The binder covers a surface of β-strands, loops and a neighboring helix on a DUF4313 domain-containing protein from Ruminococcus gnavus. It is a nanobody, numbered sequentially like the target rather than by an antibody scheme. All structures and binding outcomes here are computed predictions, not measurements.

Target: MTNRRILDYNWEYGTEKIMIHVGKYESGGLYIGMLCEIDGNLEFFSDLTKNIPGYELAYNEAYITYDFRKSNLAFIERYKLGVLKPAYARSGFCTYPMVAFDLKRLAELDPEGTKQFAQQVGIELG

Starting nanobody: QVQLQESGGGLVQAGGSLRLSCAASGNISGIGLMGWYRQAPGKEREFVAGINRSGIPNYADSVKGRFTISRDNAKNTVYLQMNSLKPEDTAVYYCAVFAFDNENGLIRKEYWGQGTQVTVSS

Modelled complex:
């Protein structure tokens, strides 16, 4: 049983009920994605972040995926997940904005995922 | 680990059809989504279609009604039936698998195929 909070994700196809999932990439960086519930089971809905190798990031920083970027940035702002930084990464012909996420806020939304992430990267949530 | 092999690409005239397939091998437990992305020259890779563990499909607006994703669980294979093809569908099509590690679900994993070229002439 998950103790994730259910949030509204607004995009061009309407509004979806989702829960955030806090984790990490194999490279060690912060991962944030979205899950939905279908017939009592958690299912992958979409990624919020994008793993772009070759950039140094603080433990709470991540680039935002290009797919549905406007909706993703609005969602981050609405739920106060973090602060848009003036930094970005380039991959191919696209640029990806960086957000500095608030891990205490993430812990309110996905307590178990955020706790495990914090433990793996060696930080305390206070 | 998961290995992906795409097939079925080629050259086709506008209005034609192609069927792509993607065979997955290796340890596939914990797979959350299988799907197709495409990348045209000078553009970013974009989502085309996906199908989750429950078999529920999702499509990009640009392909709805023309493309159909399906899966064969016995073969660990996903298919993309592409009908009414247009020149703007010309791209390299990539199979993708998005998953989480089997132990605690913390590690986000993604696997990509090598890509298969689809060229739609006018």

Each variant is made from the running best, initially this starting sequence.

## Variant 1: L106E

Binder L106, in CDR3, rests against target G23, Q116 and Q120 and pairs backbones with K24. With glutamate, the predicted interaction loses strength against the running best. No reliable pose emerges; partly burying a charge here is probably costly.

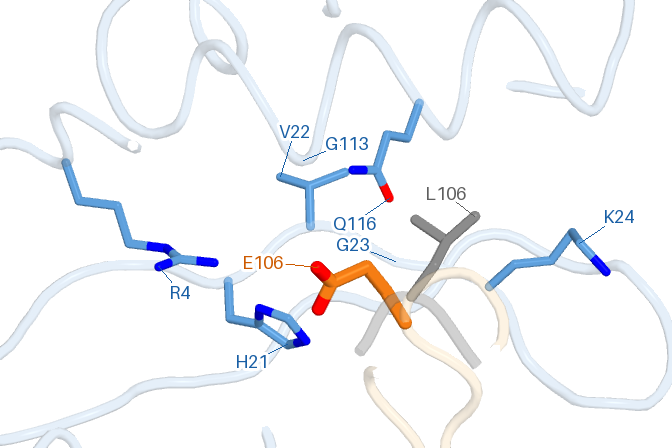
L106E near target G23, K24 and Q116, with the old side chain gray, the new one orange and target residues blue. In every panel, a dashed line is a polar contact in that particular model; the text counts only contacts that most of the models share.

## Variant 2: L106F

The same leucine, lying between target G23 and the helix, becomes phenylalanine. This variant is predicted to bind more tightly and becomes the running best. It keeps leucine's contacts and adds packing against target K24 and F117, suggesting that a ring fills the space better.

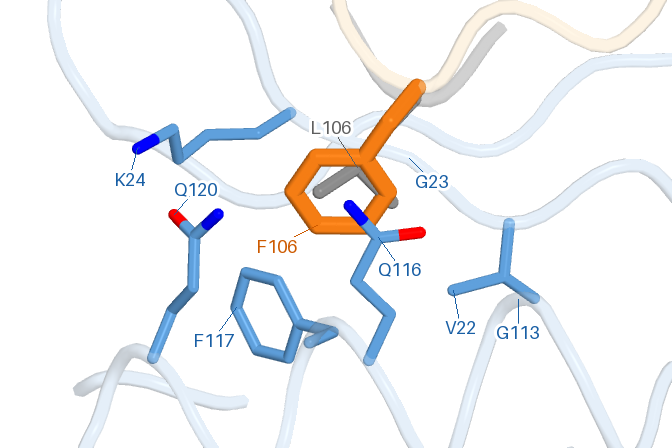
L106F with target G23, K24, Q116, F117 and Q120.

## Variant 3: S54Y, I56R, Y59R, F100W

In CDR2, S54 hydrogen-bonds to target E43, I56 contacts target I38, and Y59 grazes target Y13. CDR3's F100 sits against target H21, Y31 and F44. The variant performs far worse in the prediction. Its placement is uncertain, and although added bulk or charge could be responsible, no single substitution can be blamed.

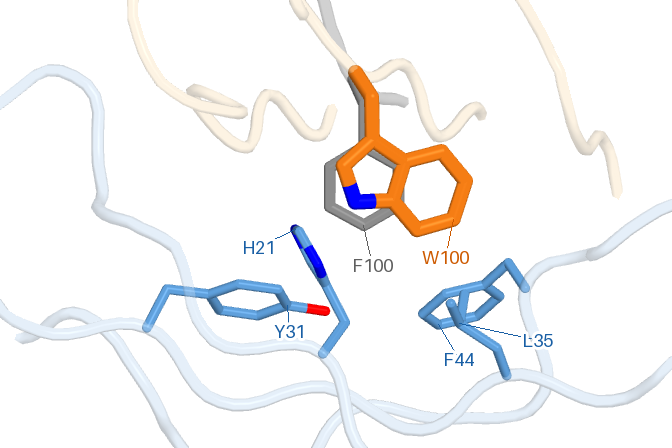
F100W with target H21, Y31, L35 and F44.

## Variant 4: G32N

G32, in CDR1, only brushes target F44. The computed effect of asparagine is favorable, and it is carried forward. N32 makes equally little contact, but its neighbor I31 now reaches target L35. Replacing a flexible glycine may settle the loop into a useful shape.

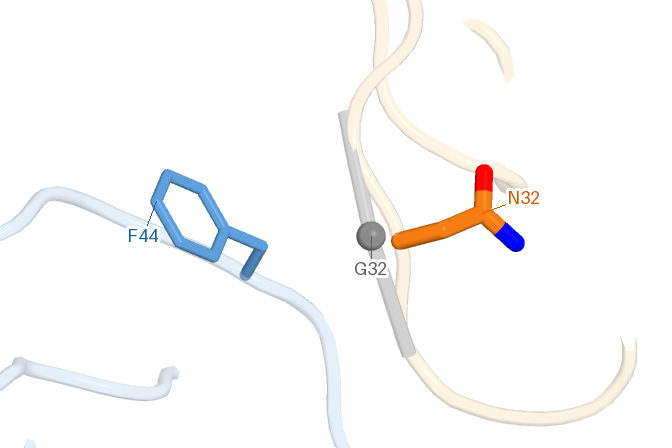
G32N beside target F44.

## Variant 5: R108L

CDR3's R108 pairs backbones with target K24, lies against Y25 and Y31, and forms a salt bridge with D47. With leucine, the modelled interaction is greatly weakened. The packing and pairing survive, and a backbone bond to target E26 appears, so the missing salt bridge is the likely cause.

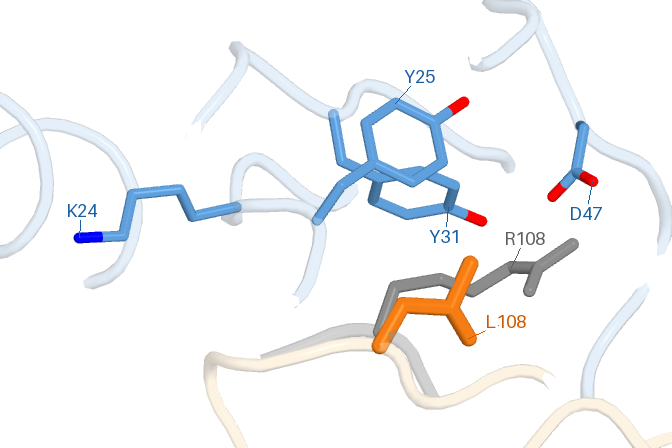
R108L with target K24, Y25, Y31 and D47.

## Variant 6: F106Y

Binder F106 contacts target G23, K24, Q116, F117 and Q120. With tyrosine, the predicted interaction keeps about the same strength, so F106 stays. Tyrosine retains the backbone pairing but lies against target H21, E112, G113 and Q116. Apparently an aromatic ring has more than one comparable way to sit here.

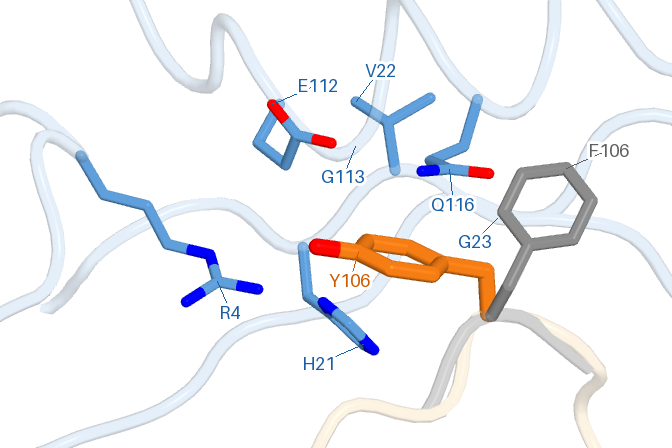
F106Y with target H21, E112, G113 and Q116.

## Variant 7: I107F

I107, in CDR3, leans on target E26. The phenylalanine variant is expected to bind far less tightly than the running best. The ring touches target K24 and E26, while binder S54 loses its packing against target E43. These contacts do not readily explain so large a drop.

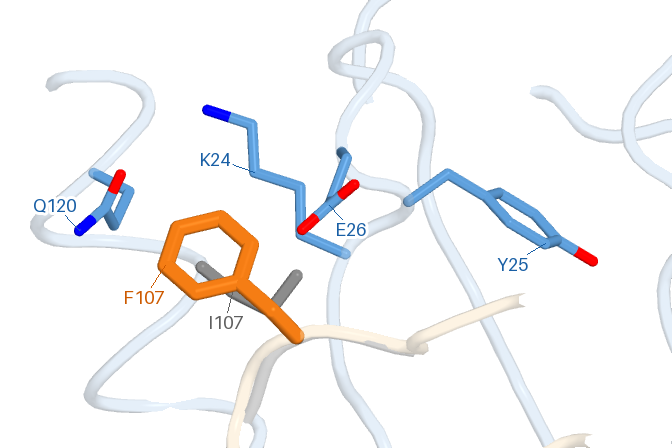
I107F with target K24, Y25, E26 and Q120.

## Variant 8: I31G

CDR1's I31 nestles among target L35, L42, E43 and F44. With glycine, the design performs far worse in the prediction. Only glancing contacts with target L42 and F44 remain, so removing the side chain probably uncovers a valuable hydrophobic patch.

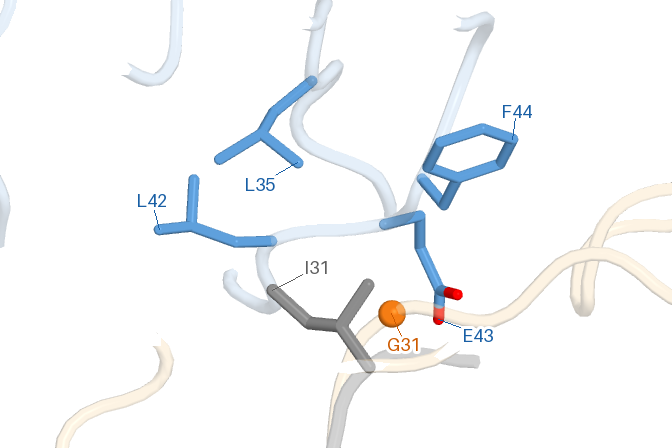
I31G with target L35, L42, E43 and F44.

## Variant 9: R53K

R53, in CDR2, hydrogen-bonds to the target's L42 backbone and forms a salt bridge with E43. The computed effect of lysine is neutral, and arginine stays. The salt bridge goes, but the backbones of binder K53 and S54 now bond to target E43, perhaps compensating.

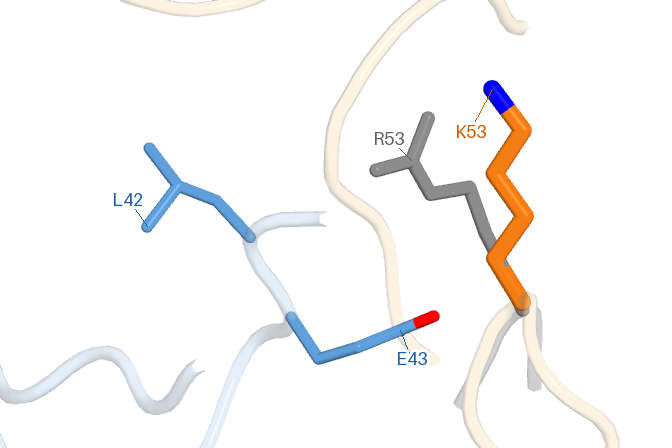
R53K with target L42 and E43.

## Variant 10: N32Q, S54R, N104D, G105M

Binder N32 grazes target F44, and S54 contacts target I38 and E43. In CDR3, N104 has no consistent partner, while the G105 backbone bonds to target H21. In this variant, the modelled interaction is weakened. Q32 and M105 gain packing, but the nanobody shifts and its I31 leaves target L35, L42 and E43. That loss may outweigh the gains, though its source is not isolated.

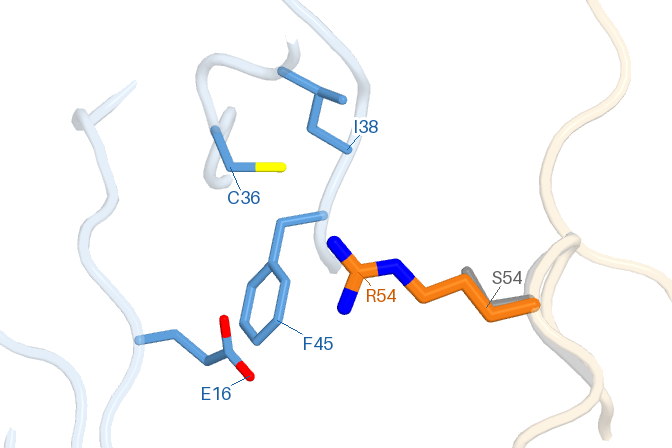
S54R with target E16, C36, I38 and F45, the old binder superimposed on the new pose.

## Variant 11: S54G

Binder S54 sits against target I38 and hydrogen-bonds to E43. With glycine, the predicted interaction gains strength, giving a new running best. G54 hardly touches either residue, but binder N52 gains contact with target F44, and framework K43 with target F93. Glycine may let CDR2 settle in a way worth more than the hydrogen bond.

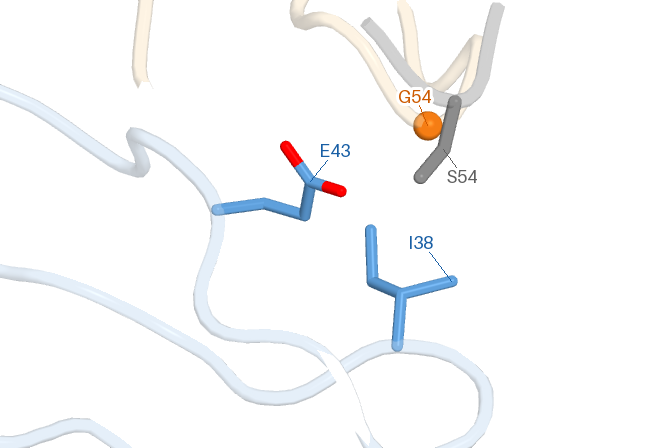
S54G with target I38 and E43.

## Variant 12: G54R, N58S, F100I, G105H

In CDR2, G54 skims target I38 and E43, and N58 touches target W11. In CDR3, F100 covers target H21, Y31 and F44, and G105 bonds to target H21. This variant is predicted to bind far less tightly. R54 gains a salt bridge with target E16, S58 meets target D67 and H105 keeps the backbone bond, but I100 scarcely reaches the old ring's partners. That lost packing is a plausible cause, although untested alone.

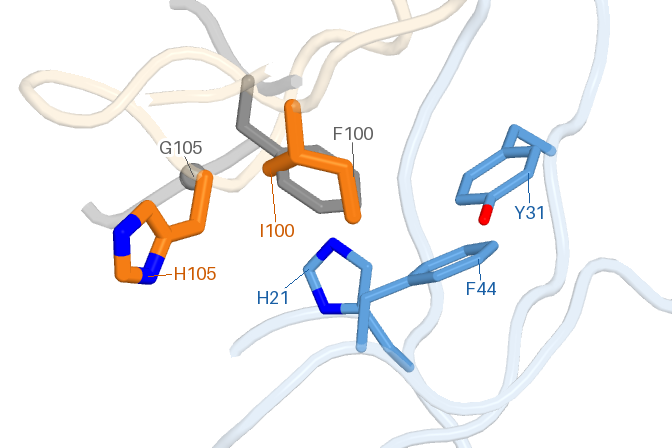
F100I and G105H with target H21, Y31 and F44.

## Variant 13: I107T

Binder I107 now contacts target K24 and E26. Threonine performs on par with the running best in the prediction, so isoleucine stays. T107 keeps only the contact with target E26. Considering I107F too, a compact, β-branched shape seems to matter more than hydrophobicity.

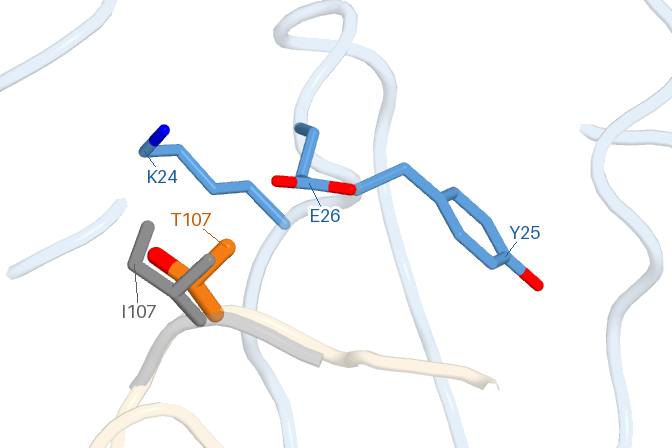
I107T with target K24, Y25 and E26.

## Variant 14: F98N

F98, in CDR3, rests on target F44. The computed effect of asparagine is strongly unfavorable. N98 finds no lasting contact, the nanobody moves, and its I31 loses target L35, L42 and E43. A small polar residue probably cannot support the hydrophobic cluster around target F44.

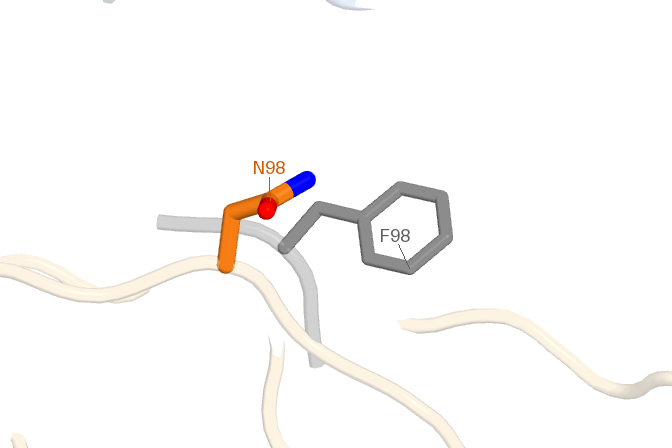
F98N with the old binder superimposed on the new pose and no target residue near enough to draw.

## Variant 15: L33F, G54L, N58T, G105P

CDR1's L33 lies against target F44, G54 skims target I38 and E43, N58 touches target W11, and G105 bonds to target H21. Here the modelled interaction is weakened. P105 keeps its bond, but the pose changes: F33 leaves target F44, T58 moves to target D67, and binder I31 again loses packing. Disruption of that hydrophobic cluster is a likely reason, whichever substitution starts it.

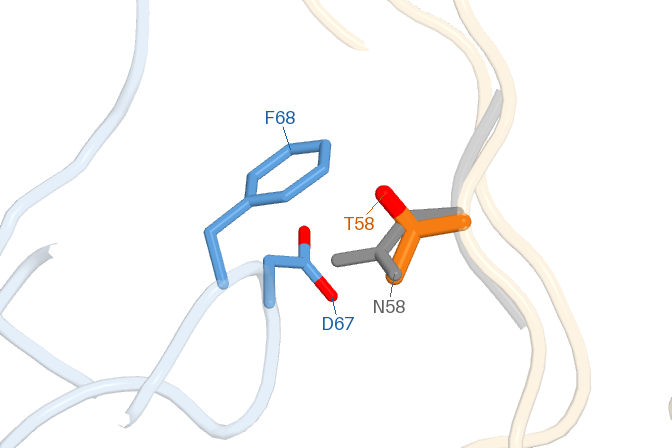
N58T with target D67 and F68, the old binder superimposed on the new pose.

## Variant 16: N58F

Binder N58 sits against target W11. With phenylalanine, the predicted interaction roughly matches the running best, which is unchanged. The ring touches target W11 and F45, and binder Y59 gains a backbone bond to target Y13. Binder K43 loses target F93, possibly offsetting these gains.

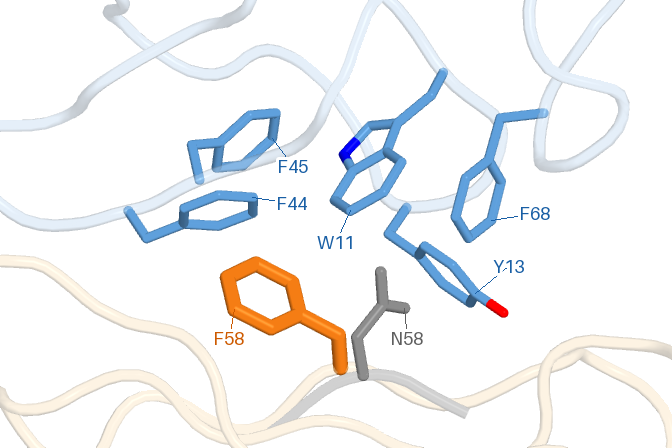
N58F with target W11, Y13 and F45.

## Variant 17: L33R, F100Y, F106L, R108K

Binder L33 and F100 both contact target F44, F106 spans the target's strand and helix, and R108 pairs with target D47. This variant is expected to bind far less tightly, and no trustworthy pose results. F106L reverses an earlier gain and L33R puts charge at a hydrophobic contact, but their shares cannot be separated from the others.

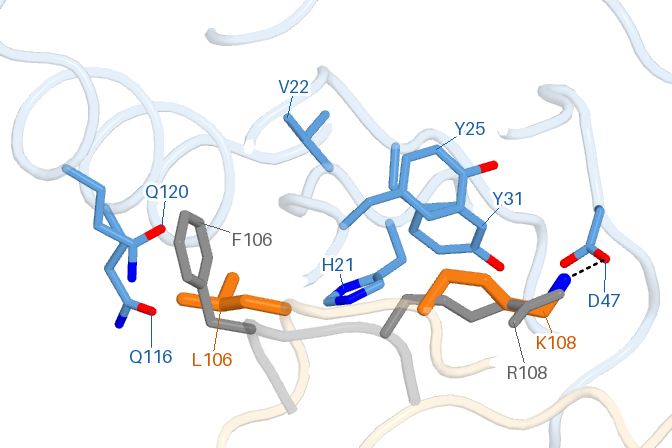
F106L and R108K with target Y25, Y31, D47, Q116 and Q120.

## Variant 18: I56L, N58F, F98L, I107T

Binder I56 touches target I38, N58 target W11, F98 target F44, and I107 target K24 and E26. The combination performs better in the prediction and becomes the running best. L56 brushes target C36, I38 and F45, F58 lies against target W11 and F45, L98 retains target F44, and T107 retains target E26. N58F and I107T are each neutral alone, so the gain may come from the leucines or from the substitutions acting together.

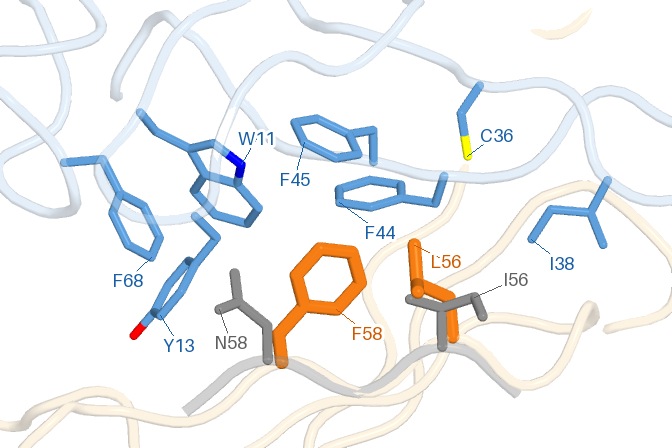
N58F and I56L with target W11, C36, I38 and F45.

## What the predictions favor

The best design overall is variant 18, predicted to bind far better than the start. It carries G32N, S54G, I56L, N58F, F98L, L106F and I107T.

Final nanobody: QVQLQESGGGLVQAGGSLRLSCAASGNISGINLMGWYRQAPGKEREFVAGINRGGLPFYADSVKGRFTISRDNAKNTVYLQMNSLKPEDTAVYYCAVLAFDNENGFTRKEYWGQGTQVTVSS

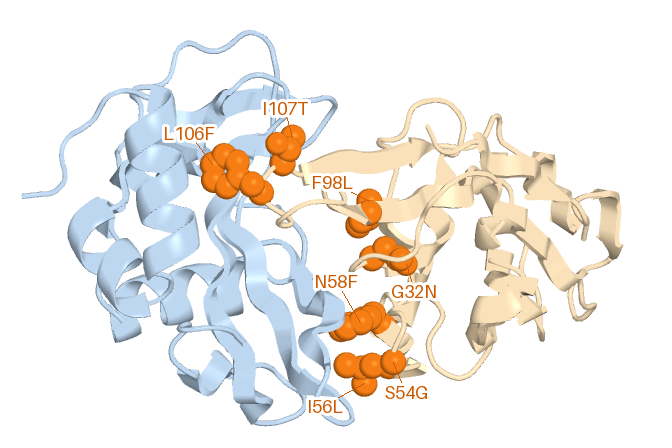
The final complex, with the target pale blue, the binder pale orange and side chains that differ from the start as orange spheres.

The predictions favor hydrophobic cover around target F44, supplied by binder I31, L33, F100 and phenylalanine or leucine at 98. Single substitutions support this at 31 and 98, while 33 and 100 change only in combinations. Along the target's K24 strand, they favor CDR3 backbone pairing with an aromatic ring at 106, a compact isoleucine or threonine at 107, and arginine at 108 reaching target D47.

Elsewhere on the binder, asparagine at 32 and glycine at 54 seem to help by positioning their neighbors. Position 53 accepts arginine or lysine, and 58 accepts a ring beside target W11 and F45. The predictions argue against a negative charge at 106, a bulky ring at 107, losing the salt bridge at 108, and stripping hydrophobic side chains from 31 or 98.